The target is the TetR/AcrR family transcriptional regulator C-terminal domain-containing protein from Ligilactobacillus salivarius.

Target sequence: MEADRKVIEQFEVRRLQTDEEKYLSTHDEFYKLAVFINENSDMVRTLFSRNATIDFYRDFMDLLKEEMTIRNSFHKITYGTMIPTRYAEGIFAGEIISTIRIWVSNHNKESMESIDEFLDILGKIQIISPYHLFRPIKE

Starting minibinder sequence: MSEEEELEEIKETMRAIIRLLRKLKRIKETFPEFGRHLADIFIDYYLLDLLEEIEEEHKSDEEEYKKLIKEIWKLIDEIFS

Backbone model:
């Protein structure tokens, strides 16, 4: 019940934001996630391991796939790939998961990409994901 | 597109949102801090804008539509509780 009020308040703030304010807020949330991953890299590496947290890995993979499904369905872009949609969704989710795995696999933090470098890589993958890696399917 | 075809597409979108929210809930139950960051990202940036558009441009009196939107808000409430 109180959570409904908090979500509604967040919803109203989002509706009033400009494009620049939304961009900055988005960067802040991903930055906080990257800080968390950086501070907990051993735990995150384990979470993405097939041996220790198979349910988590599956749920996170499915989360990313559902986000892609929602984005494609609502924006009417299901024709934006030269391959079946389920494959495009899997590649999109796999790219993000692989990027996180690579970043946390560096046990020497001195050679690990900075948070800003990681976010730049992640953003570029999202830019080149299904709209730039695939051509429109004709009819 | 007919109005009925549009409603069915919106309902499929809402079903996908529900599946996403259920996965977020499971992740947060198992790993609360990591799941909170994921919820902030997926709900704050993608779902809230989408839900706003659904409510402003695609609202329906259909019973299934109302059940889906109620379930979406229920799951969001549970994730942030």
């Amino acid at each position: 019940m109180e959570a409904d009020r908090k979500v509604i308040e967040q919803f109203e703030v989002r509706r009033l934001q400009t494009d620049e304010e939304k961009y900055l807020s988005t960067h802040d949330e991903f930055y906080k996630l990257a800080v968390f991953i950086n501070e907990n890299s051993d735990m995150v590496r384990t979470l993405f391991s097939r041996n220790a947290t198979i349910d988590f890995y599956r749920d996170f993979m499915d989360l990313l796939k559902e986000e892609m499904t929602i984005r494609n369905s609502f924006h009417k872009i299901t024709y934006g790939t030269m391959i079946p949609t389920r494959y495009a969704e899997g590649i999109f989710a796999g790219e993000i998961i692989s990027t996180i795995r690579i970043w946390v696999s560096n046990h020497n933090k001195e050679s690990m990409e900075s948070i800003d470098e990681f976010l730049d890589i992640l953003g570029k993958i999202q830019i080149i994901s299904p709209y730039h890696l695939f051509r429109p399917i004709k009819e | 597109m007919s109005e009925e075809e549009e409603l069915e597409e919106i309902k499929e979108t809402m079903r996908a949102i529900i599946r996403l929210l259920r996965k977020l809930k499971r992740i947060k139950e198992t790993f609360p801090e990591f799941g909170r960051h994921l919820a902030d990202i997926f709900i704050d940036y993608y779902l809230l804008d989408l839900l706003e558009e659904i409510e402003e441009e695609h609202k329906s009196d259909e019973e299934e539509y109302k059940k889906l939107i109620k379930e979406i808000w229920k799951l969001i409430d549970e994730i942030f509780s």

Every structure and binding outcome described here is a computational prediction, and none has been measured.

## Trial 1: Glu33

Glu33→Leu alters a residue in the binder's second helix that rests against the target's Phe36. The modelled interface deteriorates, and the starting design remains the current lead. Leucine would seem a natural partner for an aromatic ring, but the variant cannot be placed reliably on the target, so the cause is unclear.

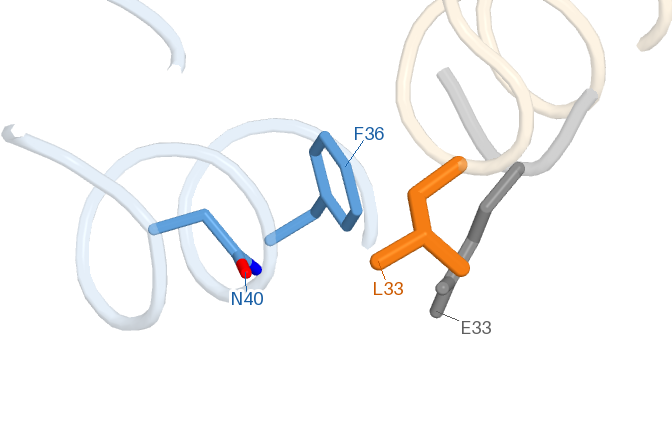
Glu33→Leu, overlaid on the earlier pose near target Phe36 and Asn40, with the old side chain gray, the new one orange and target residues blue. These views use one predicted model apiece and draw its polar contacts as dashes; the discussion ignores those that don't recur across predictions.

## Trial 2: Tyr45

Tyr45→Gly removes a second-helix ring that lies against target Thr26. The variant comes out ahead in the prediction and becomes the current lead. Glycine only grazes target Ser25 and Glu29, while binder Phe34 and Ile41 gain contacts with target Phe60 and Lys32, respectively, and a few others lapse. Removing the bulk may let the helix settle more comfortably.

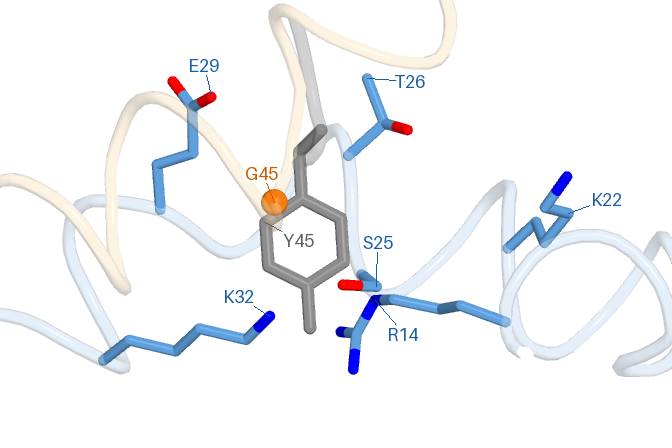
Tyr45→Gly, with target Arg14, Lys22, Ser25, Thr26 and Glu29.

## Trial 3: Lys23

Lys23→Glu reverses a first-helix charge that forms salt bridges with target Asp59 and Asp62. Predicted binding is sharply reduced, and the mutation is dropped. No dependable pose emerges, plausibly because a carboxylate now faces an acidic patch that repels it.

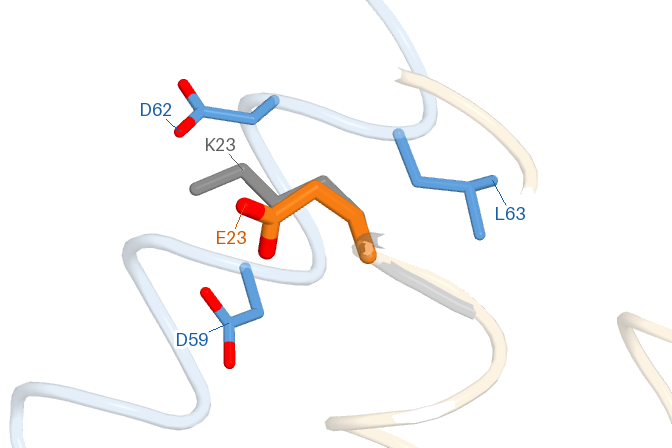
Lys23→Glu, overlaid on the earlier pose beside target Asp59, Asp62 and Leu63.

## Trial 4: Lys23, Phe31 and Leu50

In Lys23→Arg/Phe31→Ile/Leu50→Met, the outgoing lysine pairs with target Asp59 and Asp62, the loop phenylalanine touches target Leu47 and Phe56, and the leucine meets target Phe74. Predicted binding is essentially unchanged, so the current lead stands. Arg23 keeps the salt bridges but approaches target Arg58, Ile31 retains its partners, and Met50 additionally reaches target Ile70. Preserving each site's charge or hydrophobicity probably explains the tolerance.

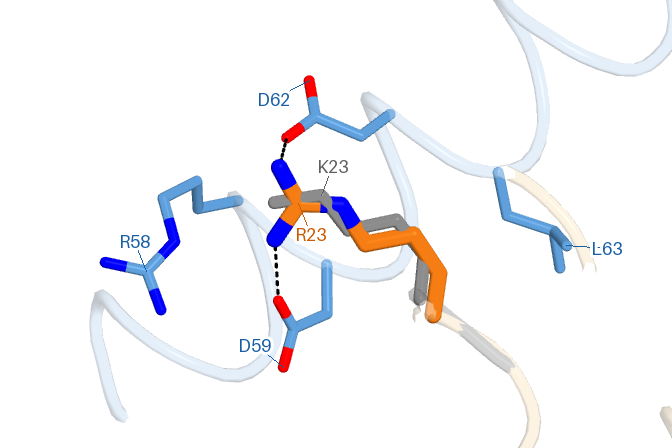
Lys23→Arg, with target Arg58, Asp59, Asp62 and Leu63.

## Trial 5: Asp77

Asp77→Phe replaces a third-helix carboxylate lying close to the like-charged target Asp4. The variant performs about equally in silico and is not retained. The ring settles against target Asp4 and Val7, but trading apparent repulsion for packing seems to count for little on its own.

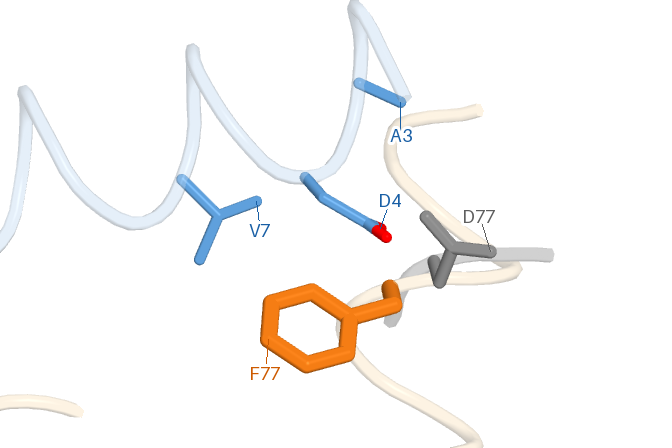
Asp77→Phe, with target Ala3, Asp4 and Val7.

## Trial 6: Tyr46

Tyr46→Phe removes the hydroxyl from a binder residue that touches target Glu29 and hydrogen-bonds to it through a backbone group. The prediction stays level, leaving the current lead in place. Phe46 lies instead against target Glu67, Ile70 and Arg71, suggesting that the ring has alternative resting places of similar value.

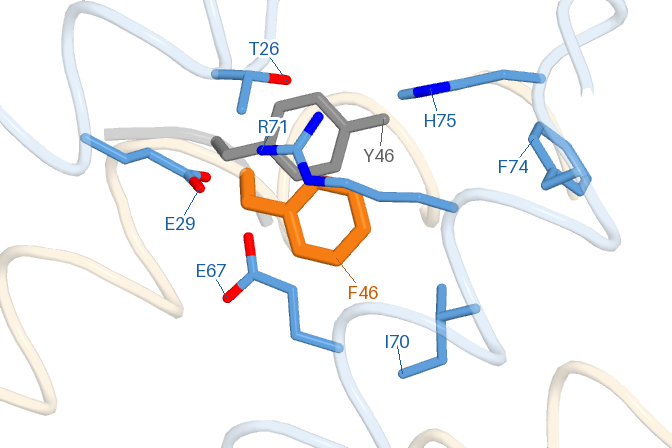
Tyr46→Phe, with target Glu29, Glu67, Ile70 and Arg71.

## Trial 7: Lys23, Phe31 and Glu56

Lys23→Arg/Phe31→Met/Glu56→Asn changes the binder's partners for target Asp59 and Asp62, for Leu47 and Phe56, and for Arg15, respectively. The combination underperforms in silico and is discarded. Arg23 preserves its salt bridges, but Met31 keeps only target Phe56, Asn56 finds no stable partner, and the binder shifts. Binder Glu52 also loses its salt bridge to target Arg15. Leaving that arginine unpaired may contribute, although no mutation is isolated.

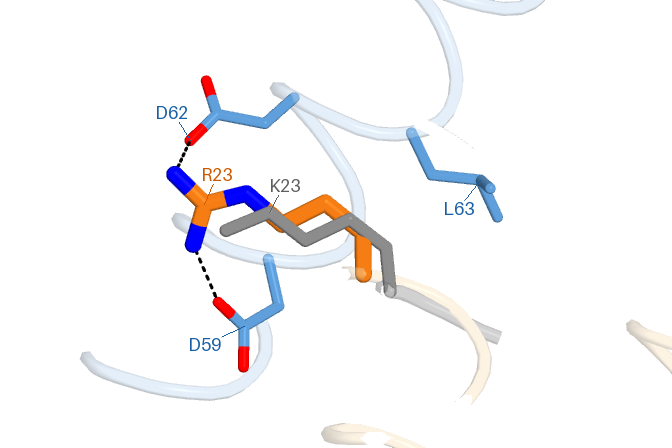
Lys23→Arg, with target Asp59, Asp62 and Leu63.

## Trial 8: Leu38

Leu38→Gly strips away a second-helix side chain that sits against target Phe60. The variant is predicted to bind more weakly and is set aside. Glycine makes no lasting contact, and binder Ile27 also loses touch with target Phe60. Uncovering this hydrophobic ring is the likely cost, perhaps compounded by a more flexible helix.

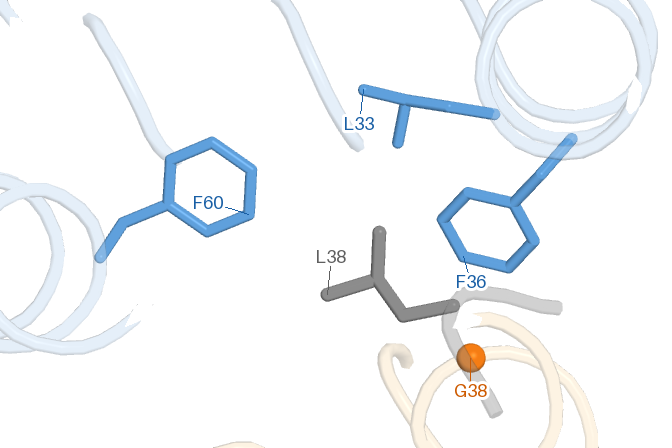
Leu38→Gly, with target Leu33, Phe36 and Phe60.

## Trial 9: Phe31

Phe31→His puts a smaller, more polar ring in the binder's loop, where phenylalanine contacts target Leu47 and Phe56. The modelled interface improves, making this the current lead. Histidine keeps the same partners, and binder Leu20 regains a contact with target Leu63. These modest differences do not clearly explain the gain.

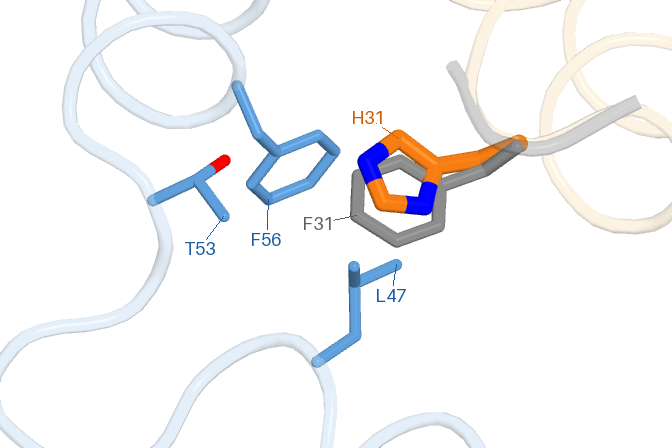
Phe31→His, with target Leu47, Thr53 and Phe56.

## Trial 10: Phe34, Glu52 and Asp77

Of the residues replaced in Phe34→Leu/Glu52→Asp/Asp77→Phe, only Phe34 has steady contacts, nestling among target Phe36, Leu47, Phe48, Phe56 and Phe60. The variant outperforms the current lead in silico, and all three mutations are carried forward. Leu34 retains target Phe36 and Phe56, Asp52 forms a salt bridge with target Arg15, and Phe77 covers target Asp4, Val7 and Ile8. Binder Asp44 also gains a hydrogen bond to target Gln10. Closer engagement of the target's N-terminal helix may be responsible, but credit cannot be apportioned, and Asp77→Phe alone made little difference earlier.

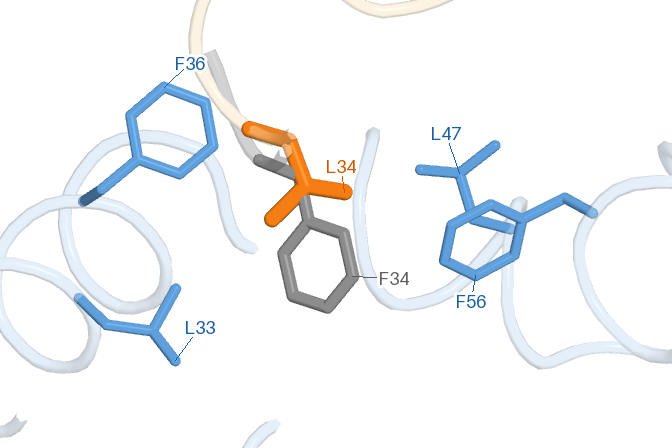
Phe34→Leu, with the old binder overlaid on the new pose beside target Leu33, Phe36, Leu47 and Phe56.

## Trial 11: Arg19, His37 and Gly45

Arg19→Trp/His37→Trp/Gly45→Tyr introduces large aromatics into the binder. Arg19 forms a salt bridge with target Glu66, His37 touches target Lys32, Leu33 and Phe36, and Gly45 has a backbone hydrogen bond with target Arg14. The variant comes out far behind in the prediction and is abandoned. Its placement is uncertain, so crowding and the lost charge pair are only candidate causes.

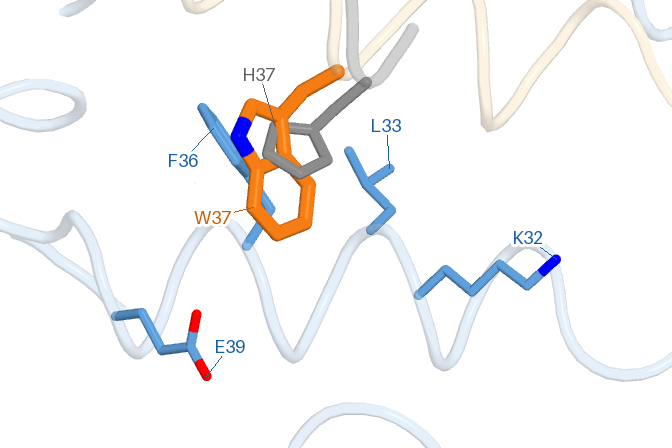
His37→Trp, with target Lys32, Leu33, Phe36 and Glu39.

## Trial 12: Leu34, Ile76 and Phe80

Leu34→Met/Ile76→Met/Phe80→Tyr varies binder residues that contact, in turn, target Phe36 and Phe56, target Phe11, and target Val7 and Phe11. Predicted binding barely moves, and none is adopted. Each replacement keeps its predecessor's partners, suggesting that these sites accept side chains of similar size and character.

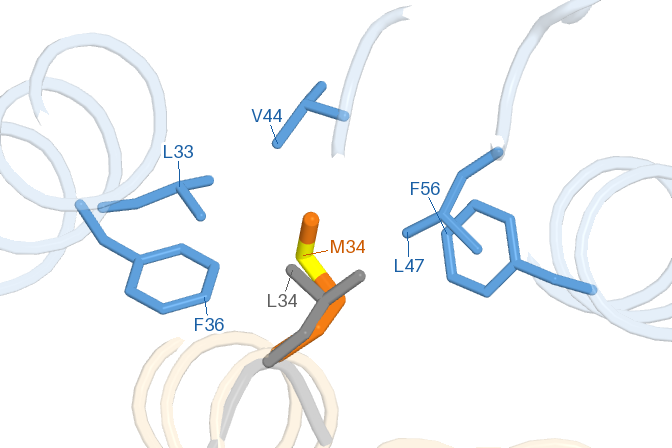
Leu34→Met, with target Leu33, Phe36, Val44, Leu47 and Phe56.

## Trial 13: Asp49

Asp49→Pro replaces a second-helix residue that forms salt bridges with target Arg14 and Lys22. The modelled interface deteriorates severely, and the current lead is kept. Proline has no persistent partner, and binder His37 loses target Lys32 and Leu33. Both the missing charge and proline's tendency to distort helices probably matter, though this trial cannot separate them.

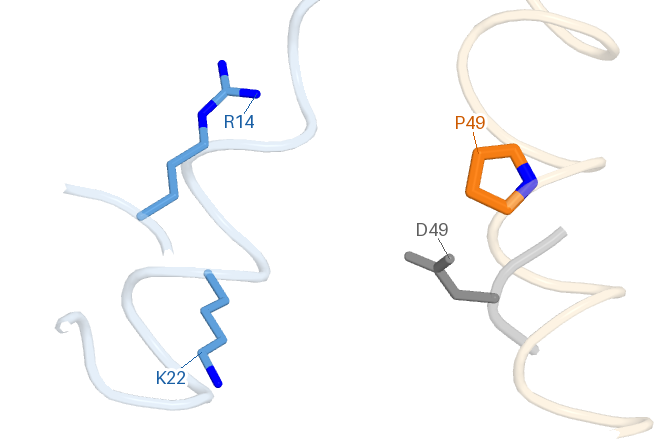
Asp49→Pro, with target Arg14 and Lys22.

## Trial 14: Asp44

Asp44→Glu lengthens a binder side chain that hydrogen-bonds to target Gln10, touches Phe11 and lies near the like-charged Glu29. The two designs are about even in the prediction, so aspartate stays. Glutamate keeps the Gln10 bond and exchanges Phe11 for target Arg14, but remains near Glu29, apparently leaving the balance much as it was.

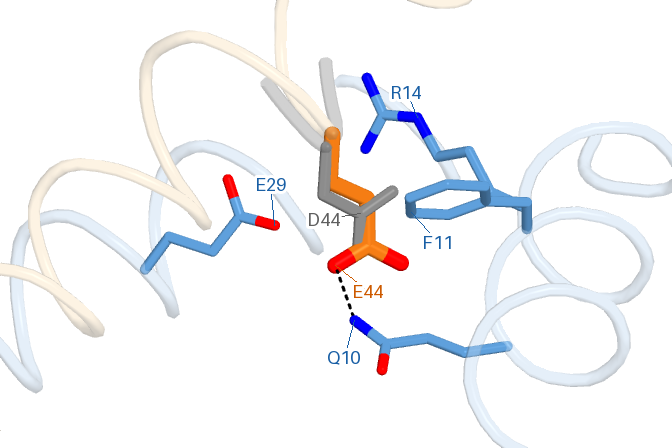
Asp44→Glu, with target Gln10, Phe11, Arg14 and Glu29.

## Trial 15: Leu48

Leu48→Phe enlarges a second-helix residue lying against target Phe11 and Arg14. This variant is predicted to bind more tightly and takes over as the current lead. The ring keeps those partners and extends to target Gln10, while binder Asp44 gains a backbone hydrogen bond with Arg14. A broad aromatic face probably covers this surface better, even though binder Asp44 and Ile76 lose their packing against Phe11.

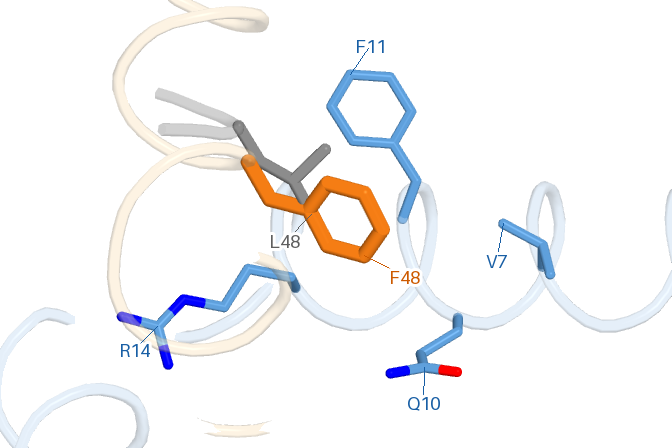
Leu48→Phe, with target Val7, Gln10, Phe11 and Arg14.

## Trial 16: Ile76

Ile76→Arg places a charge in the binder's third helix, where isoleucine only brushes target Val7. The variant underperforms badly in silico and is not kept. Arginine finds no steady partner, the pose moves, and the distant first helix loses contacts with target Ile70 and Phe74. Since methionine was tolerated in Trial 12, a nonpolar residue here may support the binder's own packing or its seating on the target.

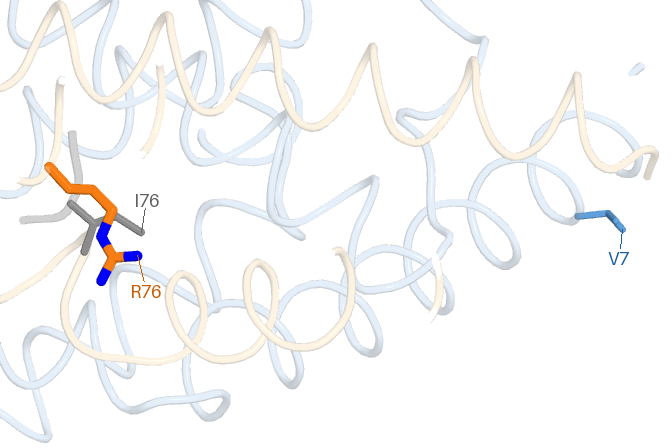
Ile76→Arg, with target Val7.

## Trial 17: Tyr46

Tyr46→Asn shrinks a binder residue that now touches target Ile70 and hydrogen-bonds to His75. Predicted binding is effectively the same, and tyrosine remains. Asparagine hydrogen-bonds to target Glu67 instead. Together with the earlier phenylalanine result, this suggests that neither the ring nor its hydroxyl is essential.

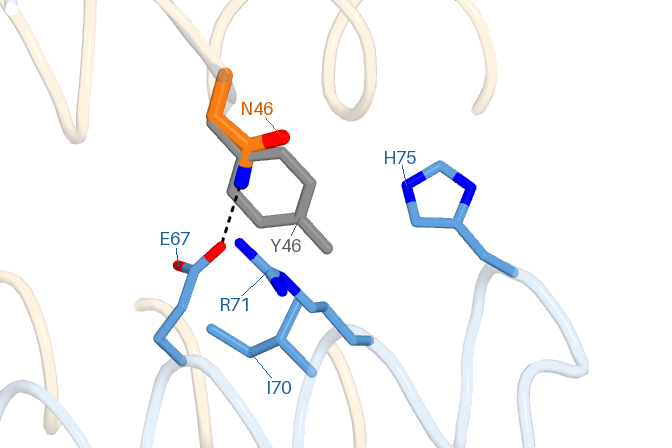
Tyr46→Asn, with target Glu67, Ile70, Arg71 and His75.

## Trial 18: Leu34

Leu34→Val shortens the binder side chain that meets target Phe36 and Phe56. The variant is predicted to bind much more weakly and is dropped. Valine loses Phe36 and contacts target Met43, Leu47 and Phe56, while binder Ala16 loses target Ile70. Phenylalanine, leucine and methionine are all accommodated here, so valine's short reach or its β-branching, which suits helices poorly, may be at fault.

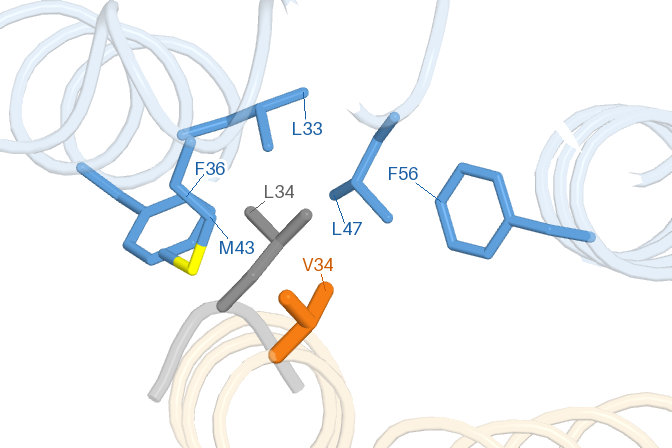
Leu34→Val, with target Phe36, Met43, Leu47 and Phe56.

## Trial 19: Glu55

Glu55→Tyr changes a second-helix residue that makes only glancing contact with target Phe11. The modelled interface is neither better nor worse to any real degree, and the current lead holds. Tyrosine does rest against Phe11, but further packing on this already covered ring appears to add little.

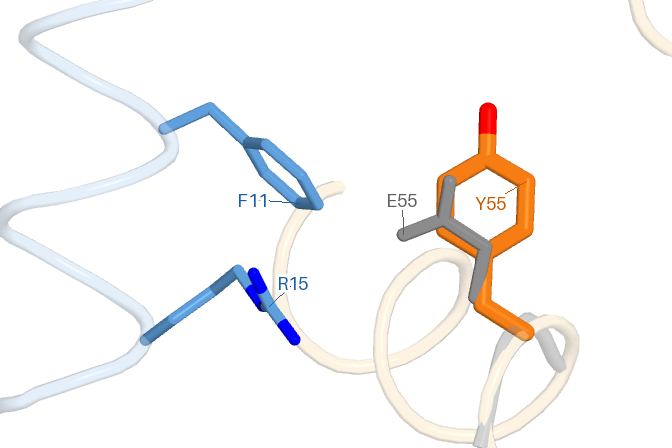
Glu55→Tyr, with target Phe11 and Arg15.

## The final design and the target's preferences

The best design is that of Trial 15, carrying Phe31→His/Phe34→Leu/Tyr45→Gly/Leu48→Phe/Glu52→Asp/Asp77→Phe. It comes out far ahead of the starting design in the prediction, with a confidently modelled interface.

Final sequence: MSEEEELEEIKETMRAIIRLLRKLKRIKETHPELGRHLADIFIDGYLFDLLDEIEEEHKSDEEEYKKLIKEIWKLIFEIFS

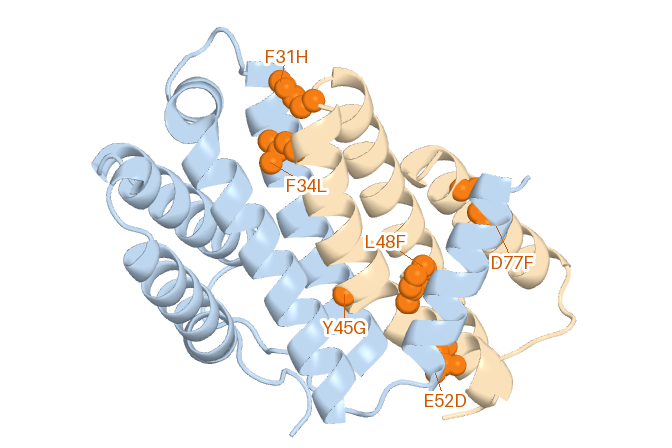
The final complex, with the target pale blue, the binder pale orange and side chains that differ from the start as orange spheres.

The predictions favor a hydrophobic core flanked by complementary charges. Binder Ile27, Leu34 and Leu38 cover the target's Phe36, Phe56 and Phe60, with a leucine-sized or larger side chain preferred at 34 and histidine at neighboring loop position 31. Binder Leu20 lies on target Leu63 and Ile70, and binder Ile10, Leu50 and Ile54 surround target Phe74, although most of these residues were never varied. Against the target's N-terminal helix, the predictions favor phenylalanine at binder position 48, while Phe77 and Asp52 help, if at all, as part of a combination.

The favored charge pattern is a basic residue at binder position 23 facing target Asp59 and Asp62, and acidic residues at 49, 52 and 56 facing target Arg14, Lys22 and Arg15. Glycine is preferred to tyrosine at binder position 45, whereas 46 and 55 tolerate change. The predictions argue against leucine at 33, an acid at 23, valine at 34, glycine at 38, proline at 49, arginine at 76, and large aromatics introduced together at 19, 37 and 45.